The target was a winged helix-turn-helix domain-containing protein from a Thermoproteota archaeon.

Target sequence: MYRSKLQICIEILCALASNGAMNLMWLRTTVELEKTHLIQHLKLLTNHNLVEKQNLGSNNGVYVVTKRGLTVLKVVSPIIKEAHKIQLRDFKAISGVLTVAGY

Starting binder: MSEEAKEILREMVEIRKKQKKTLEALLKKLEELIEAEEEEAKKKKASEEEKEDAEEFIRMLKKHLREIKELRDEIQEFIEELEELIKQ

Computed backbone of the complex, before any changes:
């Protein structure tokens, strides 16, 4: 299924907000994204200070959502959810009208 | 059209009007977020890479804003179509 860059960013923020600190492998599995693409999105998010990478004494680290990241998530996530609900309701509403009208 | 079918269409109109109102409230919040992100970008005397990333994210938000405005307009057109069907 196709996801926009923004949708992927919001999914990453949502995962971090829900699960707390996550390493790269956990995030990759949760967001279902190839490692290279995930790293590219994480770089955008860390450079924009929506996510912070915390090193644990090696080249491996964990990512956490920042306060700014939570603010972005709070504004954008409801919009994505409402748009999805609209699409689902359109299908059910049209089907109902067609059934009553005999189509 | 049967009165039963018209009642279903009237319910659809009310649902769509409520959706439109919800989207308009969310659009206002998204516009406010975009303005805040633009103000934040002005405060950063950051590296060229950090400026490019901030501008990319703002462009992504603005693209999303346009897409949601288009959805709102499509909902309005659908409402008008349903209201015409109810008149028949």
């Amino acid at each position: 299924m196709y996801r926009s860059k923004l949708q992927i960013c919001i999914e990453i923020l949502c995962a971090l907000a829900s699960n707390g600190a996550m390493n790269l492998m956990w995030l990759r599995t949760t967001v279902e994204l190839e490692k290279t693409h995930l790293i590219q999105h994480l770089k955008l998010l860390t450079n924009h200070n929506l996510v912070e990478k915390q090193n644990l004494g090696s080249n491996n680290g964990v990512y956490v959502v920042t306060k700014r990241g939570l603010t972005v998530l709070k504004v954008v996530s409801p919009i994505i959810k409402e748009a999805h609900k609209i699409q689902l309701r359109d299908f059910k509403a049209i089907s109902g009208v067609l059934t009553v009208a005999g189509y | 059209m049967s009165e039963e079918a018209k009642e279903i269409l009237r319910e659809m109109v009310e649902i769509r009007k409520k959706q439109k109102k919800t989207l308009e409230a969310l659009l206002k919040k998204l516009e406010e977020l975009i303005e805040a992100e633009e103000e934040e970008a002005k405060k950063k005397k950051a590296s060229e890479e950090e400026k490019e990333d901030a501008e990319e994210f703002i462009r992504m938000l603005k693209k999303h804003l346009r897409e949601i405005k288009e959805l709102r307009d499509e909902i309005q057109e659908f409402i008008e179509e349903l209201e015409e069907l109810i008149k028949q």

All structures and effects described here were computed, not measured in experiments.

## Variant 1: M60V

Binder Met60, in helix 2, lay against the target's Lys5, Leu6 and Leu44. With valine there, predicted binding was far weaker than for the starting design, and no reliable placement emerged. Valine probably lacked methionine's reach, and its β-branched shape suits helices less well.

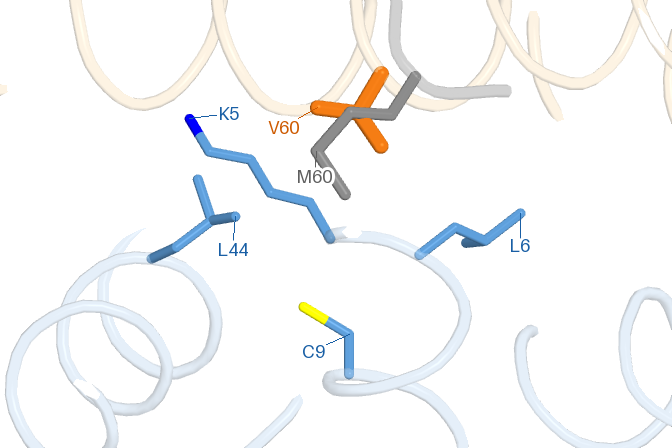
M60V beside target Lys5, Leu6, Cys9 and Leu44, with the old side chain gray, the new one orange and target residues blue. The close-ups each come from a single predicted structure, whose polar contacts are dashed; the text goes by what most predictions agree on, which may be fewer bonds.

## Variant 2: F57N and I75D

In the binder's helix 2, Phe57 contacted target Leu6, His48, Leu50 and Val72, while Ile75 met target Ile86. The pair was predicted to destabilize the complex greatly, leaving its arrangement uncertain. Both changes put polar groups against largely nonpolar surface, so either could have been responsible.

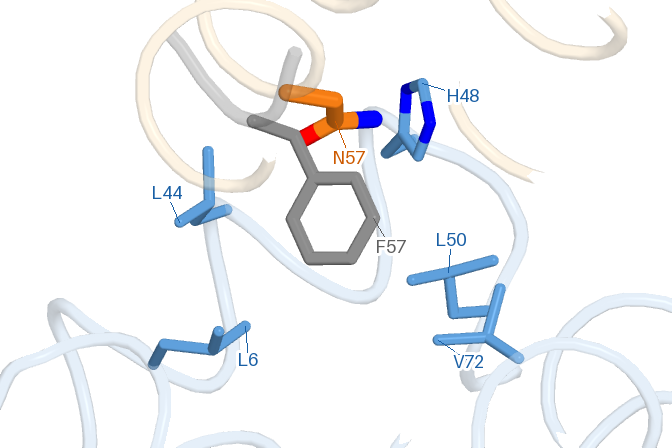
F57N, overlaid on the earlier pose, near target Leu6, Leu44, His48, Leu50 and Val72.

## Variant 3: R16A and L61V

Arg16, in binder helix 1, formed a salt bridge with target Asp90, and binder Leu61 touched target Leu6. This variant was a much poorer predicted binder and could not be positioned with confidence. The lost charge pair, the shorter side chain at 61, or both may have mattered.

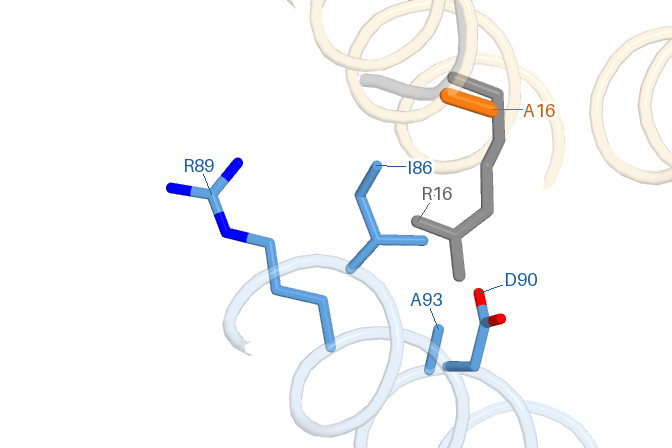
R16A, overlaid on the earlier pose, near target Ile86, Arg89, Asp90 and Ala93.

## Variant 4: I75V

Binder Ile75 rested against target Ile86. Trimming it by one carbon left predicted binding essentially unchanged, and the change was not kept. Valine still reached Ile86, suggesting that the extra carbon contributed little.

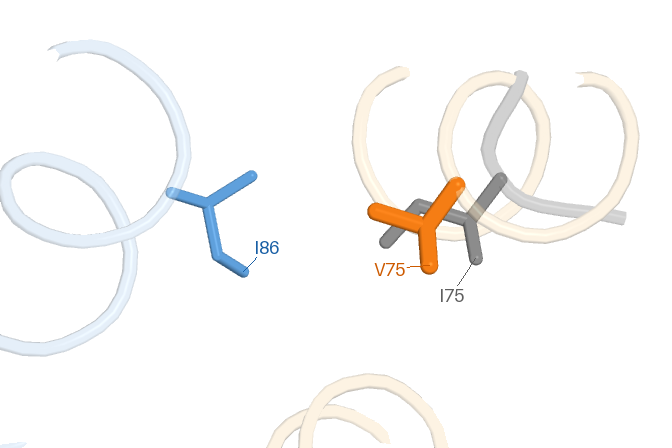
I75V next to target Ile86.

## Variant 5: E40G

Glu40, late in binder helix 1, only grazed target Arg68. The predicted effect of glycine was strongly negative, with no dependable model of the complex. So slight a contact hardly explained this, though glycine's flexibility may have loosened the helix.

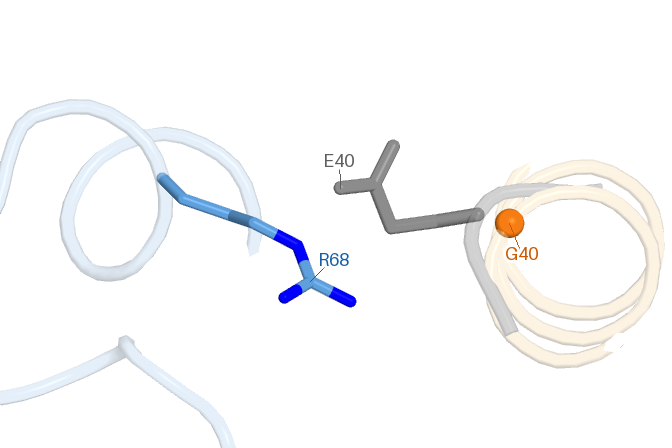
E40G next to target Arg68.

## Variant 6: L61A and L71I

Both leucines belonged to binder helix 2, with Leu61 against target Leu6 and Leu71 against target Ala83 and Ile86. Predicted binding became much weaker, and the binder's position was unresolved. Alanine removed nonpolar bulk and isoleucine moved a branch toward the backbone, but their effects could not be separated.

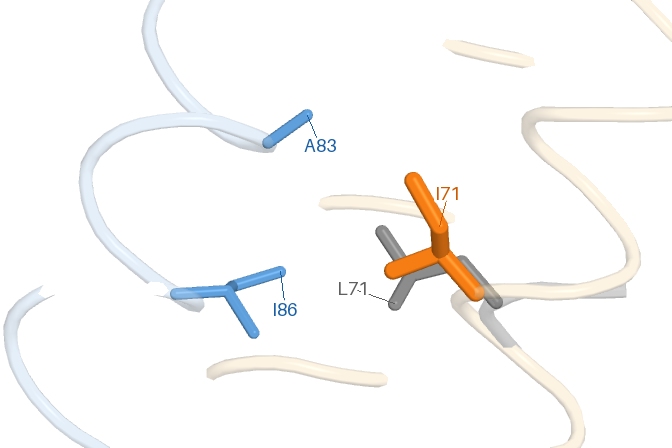
L71I, overlaid on the earlier pose, near target Ala83 and Ile86.

## Variant 7: L26I and E37W

In binder helix 1, Leu26 sat against target Pro78, Ile79 and Glu82. Binder Glu37 made a hydrogen bond to target His48 and a salt bridge with target Arg68. Together the changes gave a far poorer predicted binder with no trustworthy pose. Isoleucine may have fitted badly, or bulky tryptophan may have disrupted the polar site.

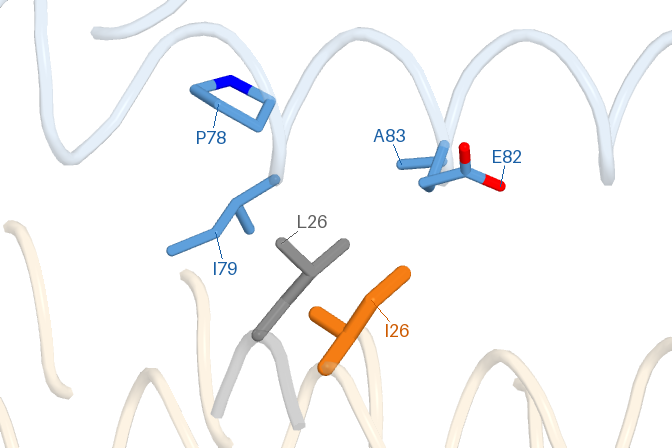
L26I among target Pro78, Ile79, Glu82 and Ala83.

## Variant 8: L26V

Here binder Leu26, the neighbor of target Pro78, Ile79 and Glu82, was replaced alone. Valine was predicted to destabilize the complex severely, and no clear binding mode remained. Both β-branched replacements had now appeared in much poorer variants, suggesting that this site needed leucine's shape or helix preference as well as its nonpolar character.

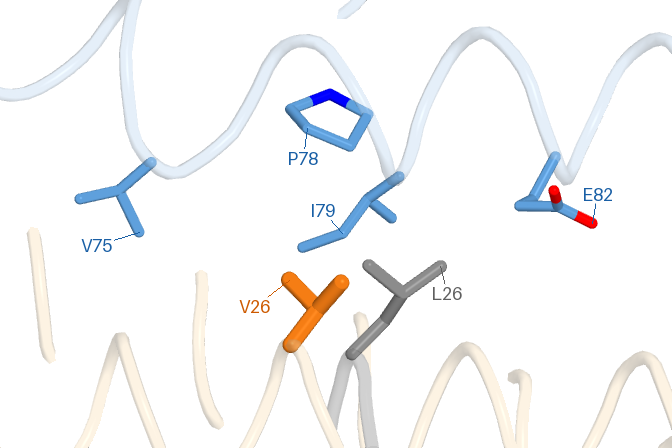
L26V among target Val75, Pro78, Ile79 and Glu82.

## Variant 9: L33F and D53S

Leu33, in binder helix 1, covered target Val72 and Val75. Asp53, in binder helix 2, lay against target Leu44 and Asn47 and hydrogen-bonded to the latter. The predicted effect was large and negative, and the docking was uncertain. The ring may have crowded the valines, or serine may have fallen short of Asn47.

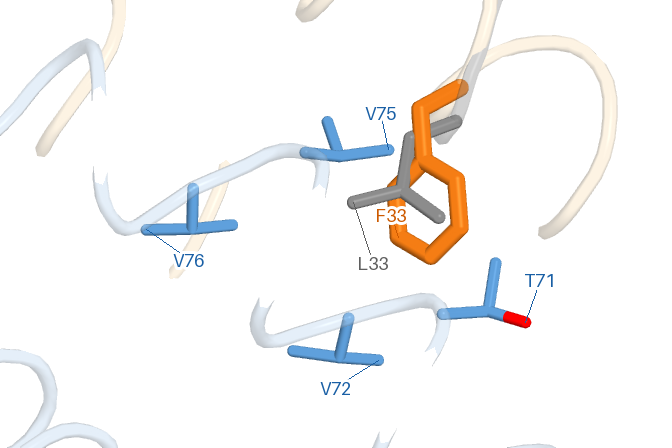
L33F near target Thr71, Val72, Val75 and Val76.

## Variant 10: H64F

His64, midway along binder helix 2, touched target Leu6 and Ile79. Phenylalanine made predicted binding much stronger, and this variant became the running best. Phe64 kept both contacts and added target Val76 and Ile80, while binder Leu30 gained a contact with target Val75. A larger, nonpolar ring probably filled this hydrophobic patch better and avoided burying histidine's polar nitrogens.

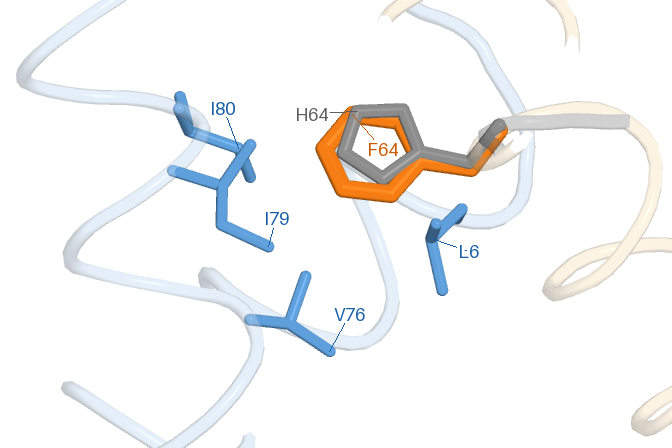
H64F among target Leu6, Val76, Ile79 and Ile80.

## Variant 11: E50A

Glu50, early in binder helix 2, had no persistent partner on the target. With alanine, the predicted effect relative to the running best was neutral, so Glu50 stayed. Alanine made no lasting contact either, and probably suited the helix well enough.

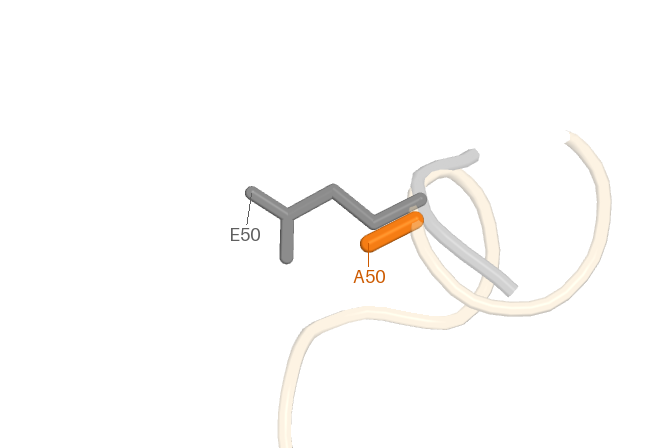
E50A, with no target residue close enough to be drawn.

## Variant 12: L33D

This change placed a carboxylate where binder Leu33 met target Val72 and Val75. The result was a far poorer predicted binder whose location on the target was unclear. Aspartate likely gave up the nonpolar contact and was costly to strip of water beside the valines.

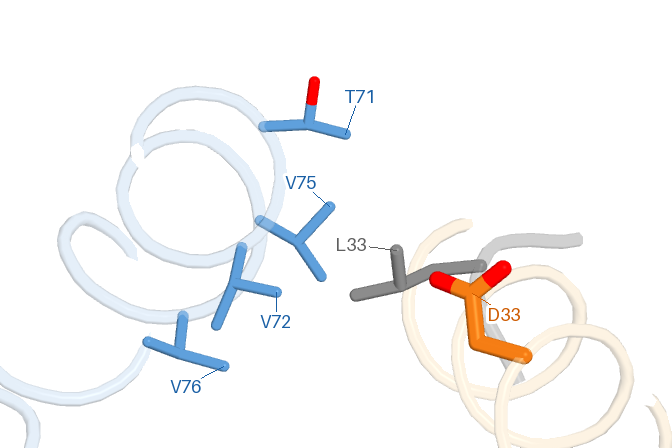
L33D near target Thr71, Val72, Val75 and Val76.

## Variant 13: E37D

Binder Glu37, the partner of target His48 and Arg68, was shortened without altering its charge. Predicted binding was weaker. Asp37 retained both the hydrogen bond and the salt bridge, so the contacts did not explain the decline. Poorer geometry or aspartate's lower helix preference may have contributed.

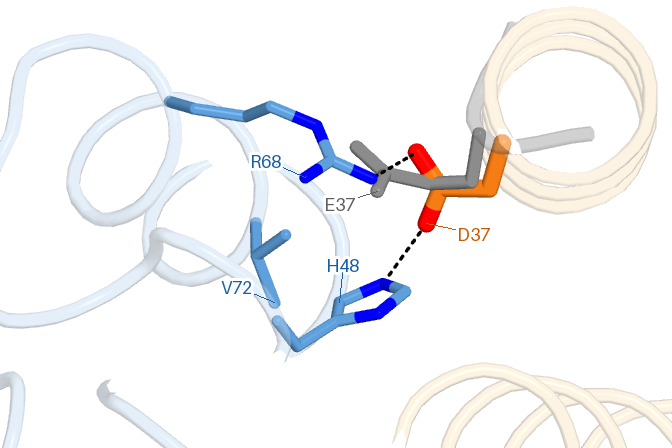
E37D near target His48, Arg68 and Val72.

## Variant 14: K29P and M60F

Lys29, within binder helix 1, just brushed target Val75, and binder Met60 contacted target Lys5, Leu6 and Leu44. The combination was predicted to destabilize the complex greatly and yielded no convincing arrangement. Proline breaks helical hydrogen bonding and could have caused this alone, so phenylalanine's fit at 60 remained unknown.

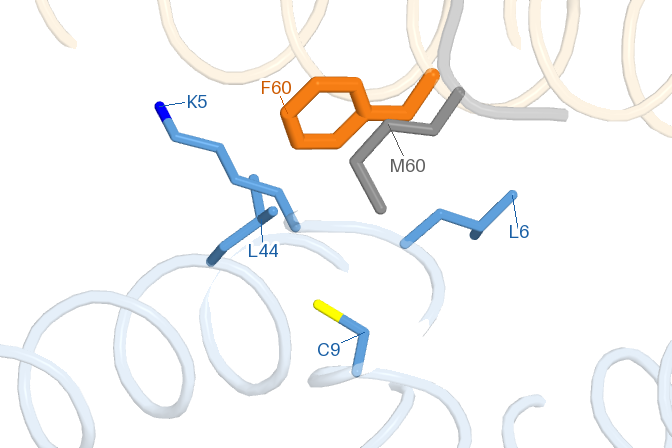
M60F beside target Lys5, Leu6, Cys9 and Leu44.

## Variant 15: E56W

Glu56, in binder helix 2, formed a salt bridge with target Lys5 and leaned on target Leu44. The predicted effect of tryptophan was negative. Trp56 kept the Leu44 contact and reached target Cys9, but this apparently did not make up for the lost salt bridge.

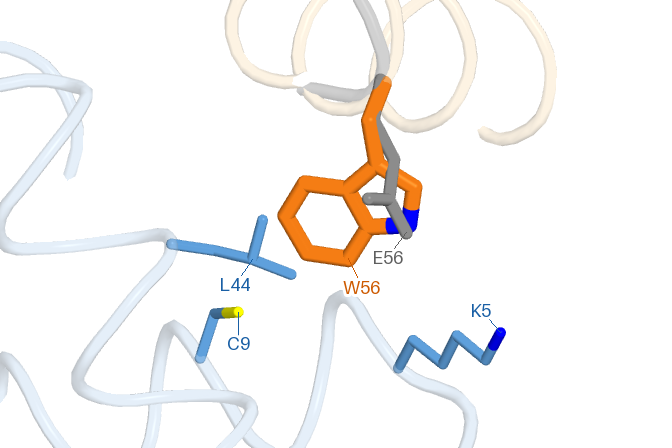
E56W near target Lys5, Cys9 and Leu44.

## Variant 16: K44R and L85K

Lys44, in the loop between the binder's helices, lay near the similarly charged target Arg68. Binder Leu85, near the end of helix 2, had no regular contact with the target. The pair was predicted to stabilize the complex, and both changes entered the running best.

Arg44 remained near Arg68 but added a hydrogen bond to the backbone of target Asn47, while Lys85 made no lasting contact. The new bond was a plausible cause, although neither change was tried alone.

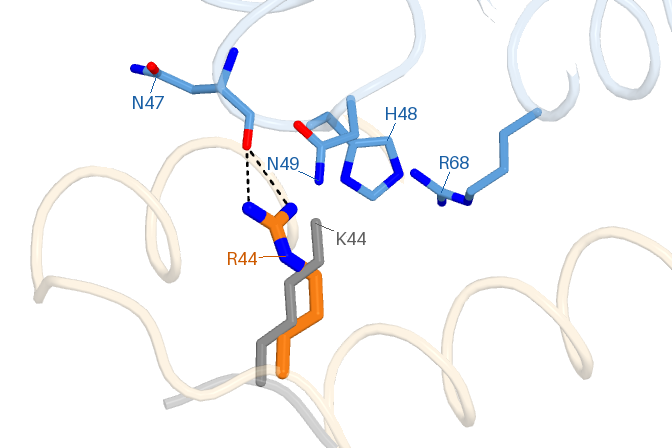
K44R near target Asn47, His48, Asn49 and Arg68.

## Variant 17: L9Y and E37H

Leu9, early in binder helix 1, touched target Val97, and binder Glu37 engaged target His48 and Arg68. Predicted binding was about equal to that of the running best, and neither change was retained.

Tyr9 lost the Val97 contact, while His37 hydrogen-bonded to both His48 and Arg68 and lay against the arginine. Elsewhere, binder Glu40 and Asp53 gained salt bridges with target Arg68 and Lys43, respectively. Binder Phe57 reached target Cys9, and binder Leu61 lost contact with target Leu6. Gains and losses may have cancelled.

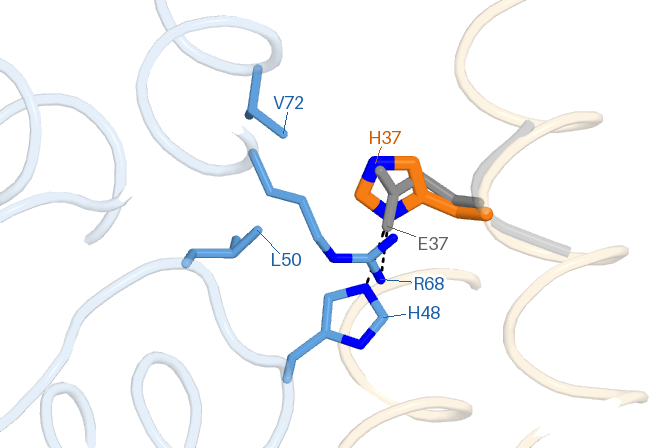
E37H near target His48, Leu50, Arg68 and Val72.

## Final design

The best design overall was variant 16, carrying H64F, K44R and L85K. It was a far better predicted binder than the starting design, with a confidently modelled interface.

Final binder: MSEEAKEILREMVEIRKKQKKTLEALLKKLEELIEAEEEEAKKRKASEEEKEDAEEFIRMLKKFLREIKELRDEIQEFIEELEEKIKQ

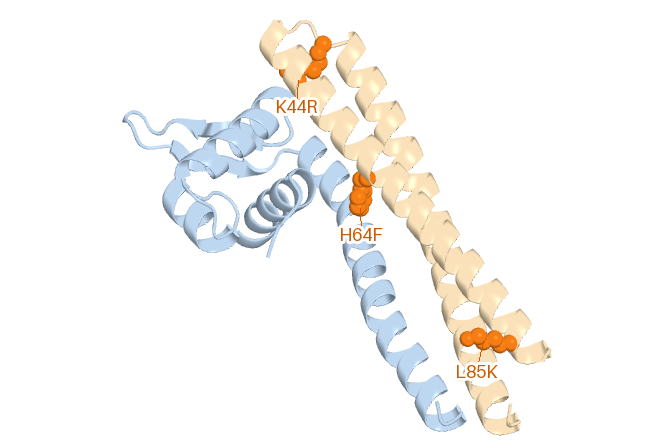
The final complex, with the target pale blue, the binder pale orange and the side chains that differ from the start as orange spheres.

## What the predictions favored

The predictions favored a helical binder covering the target's nonpolar surface, especially Leu6, Val72, Val75, Val76, Ile79 and Ile80. The clearest gain came from phenylalanine at binder position 64. Single changes also supported leucine at binder positions 26 and 33 and methionine at 60, while isoleucine and valine served equally at 75. Binder Phe57, Leu61 and Leu71 made further nonpolar contacts but were changed only in pairs.

At the target's polar sites, glutamate was preferred to tryptophan at binder position 56, opposite target Lys5, and to aspartate at 37, opposite target His48 and Arg68. Histidine at 37 was tolerated in combination with L9Y. Binder Arg16, paired with target Asp90, and binder Arg44, bonded to the backbone of target Asn47, looked useful but were not tested individually.

The predictions argued against valine at binder positions 26 and 60, a negative charge facing target Val72 and Val75, glycine at binder position 40 and, less certainly, proline within the first helix.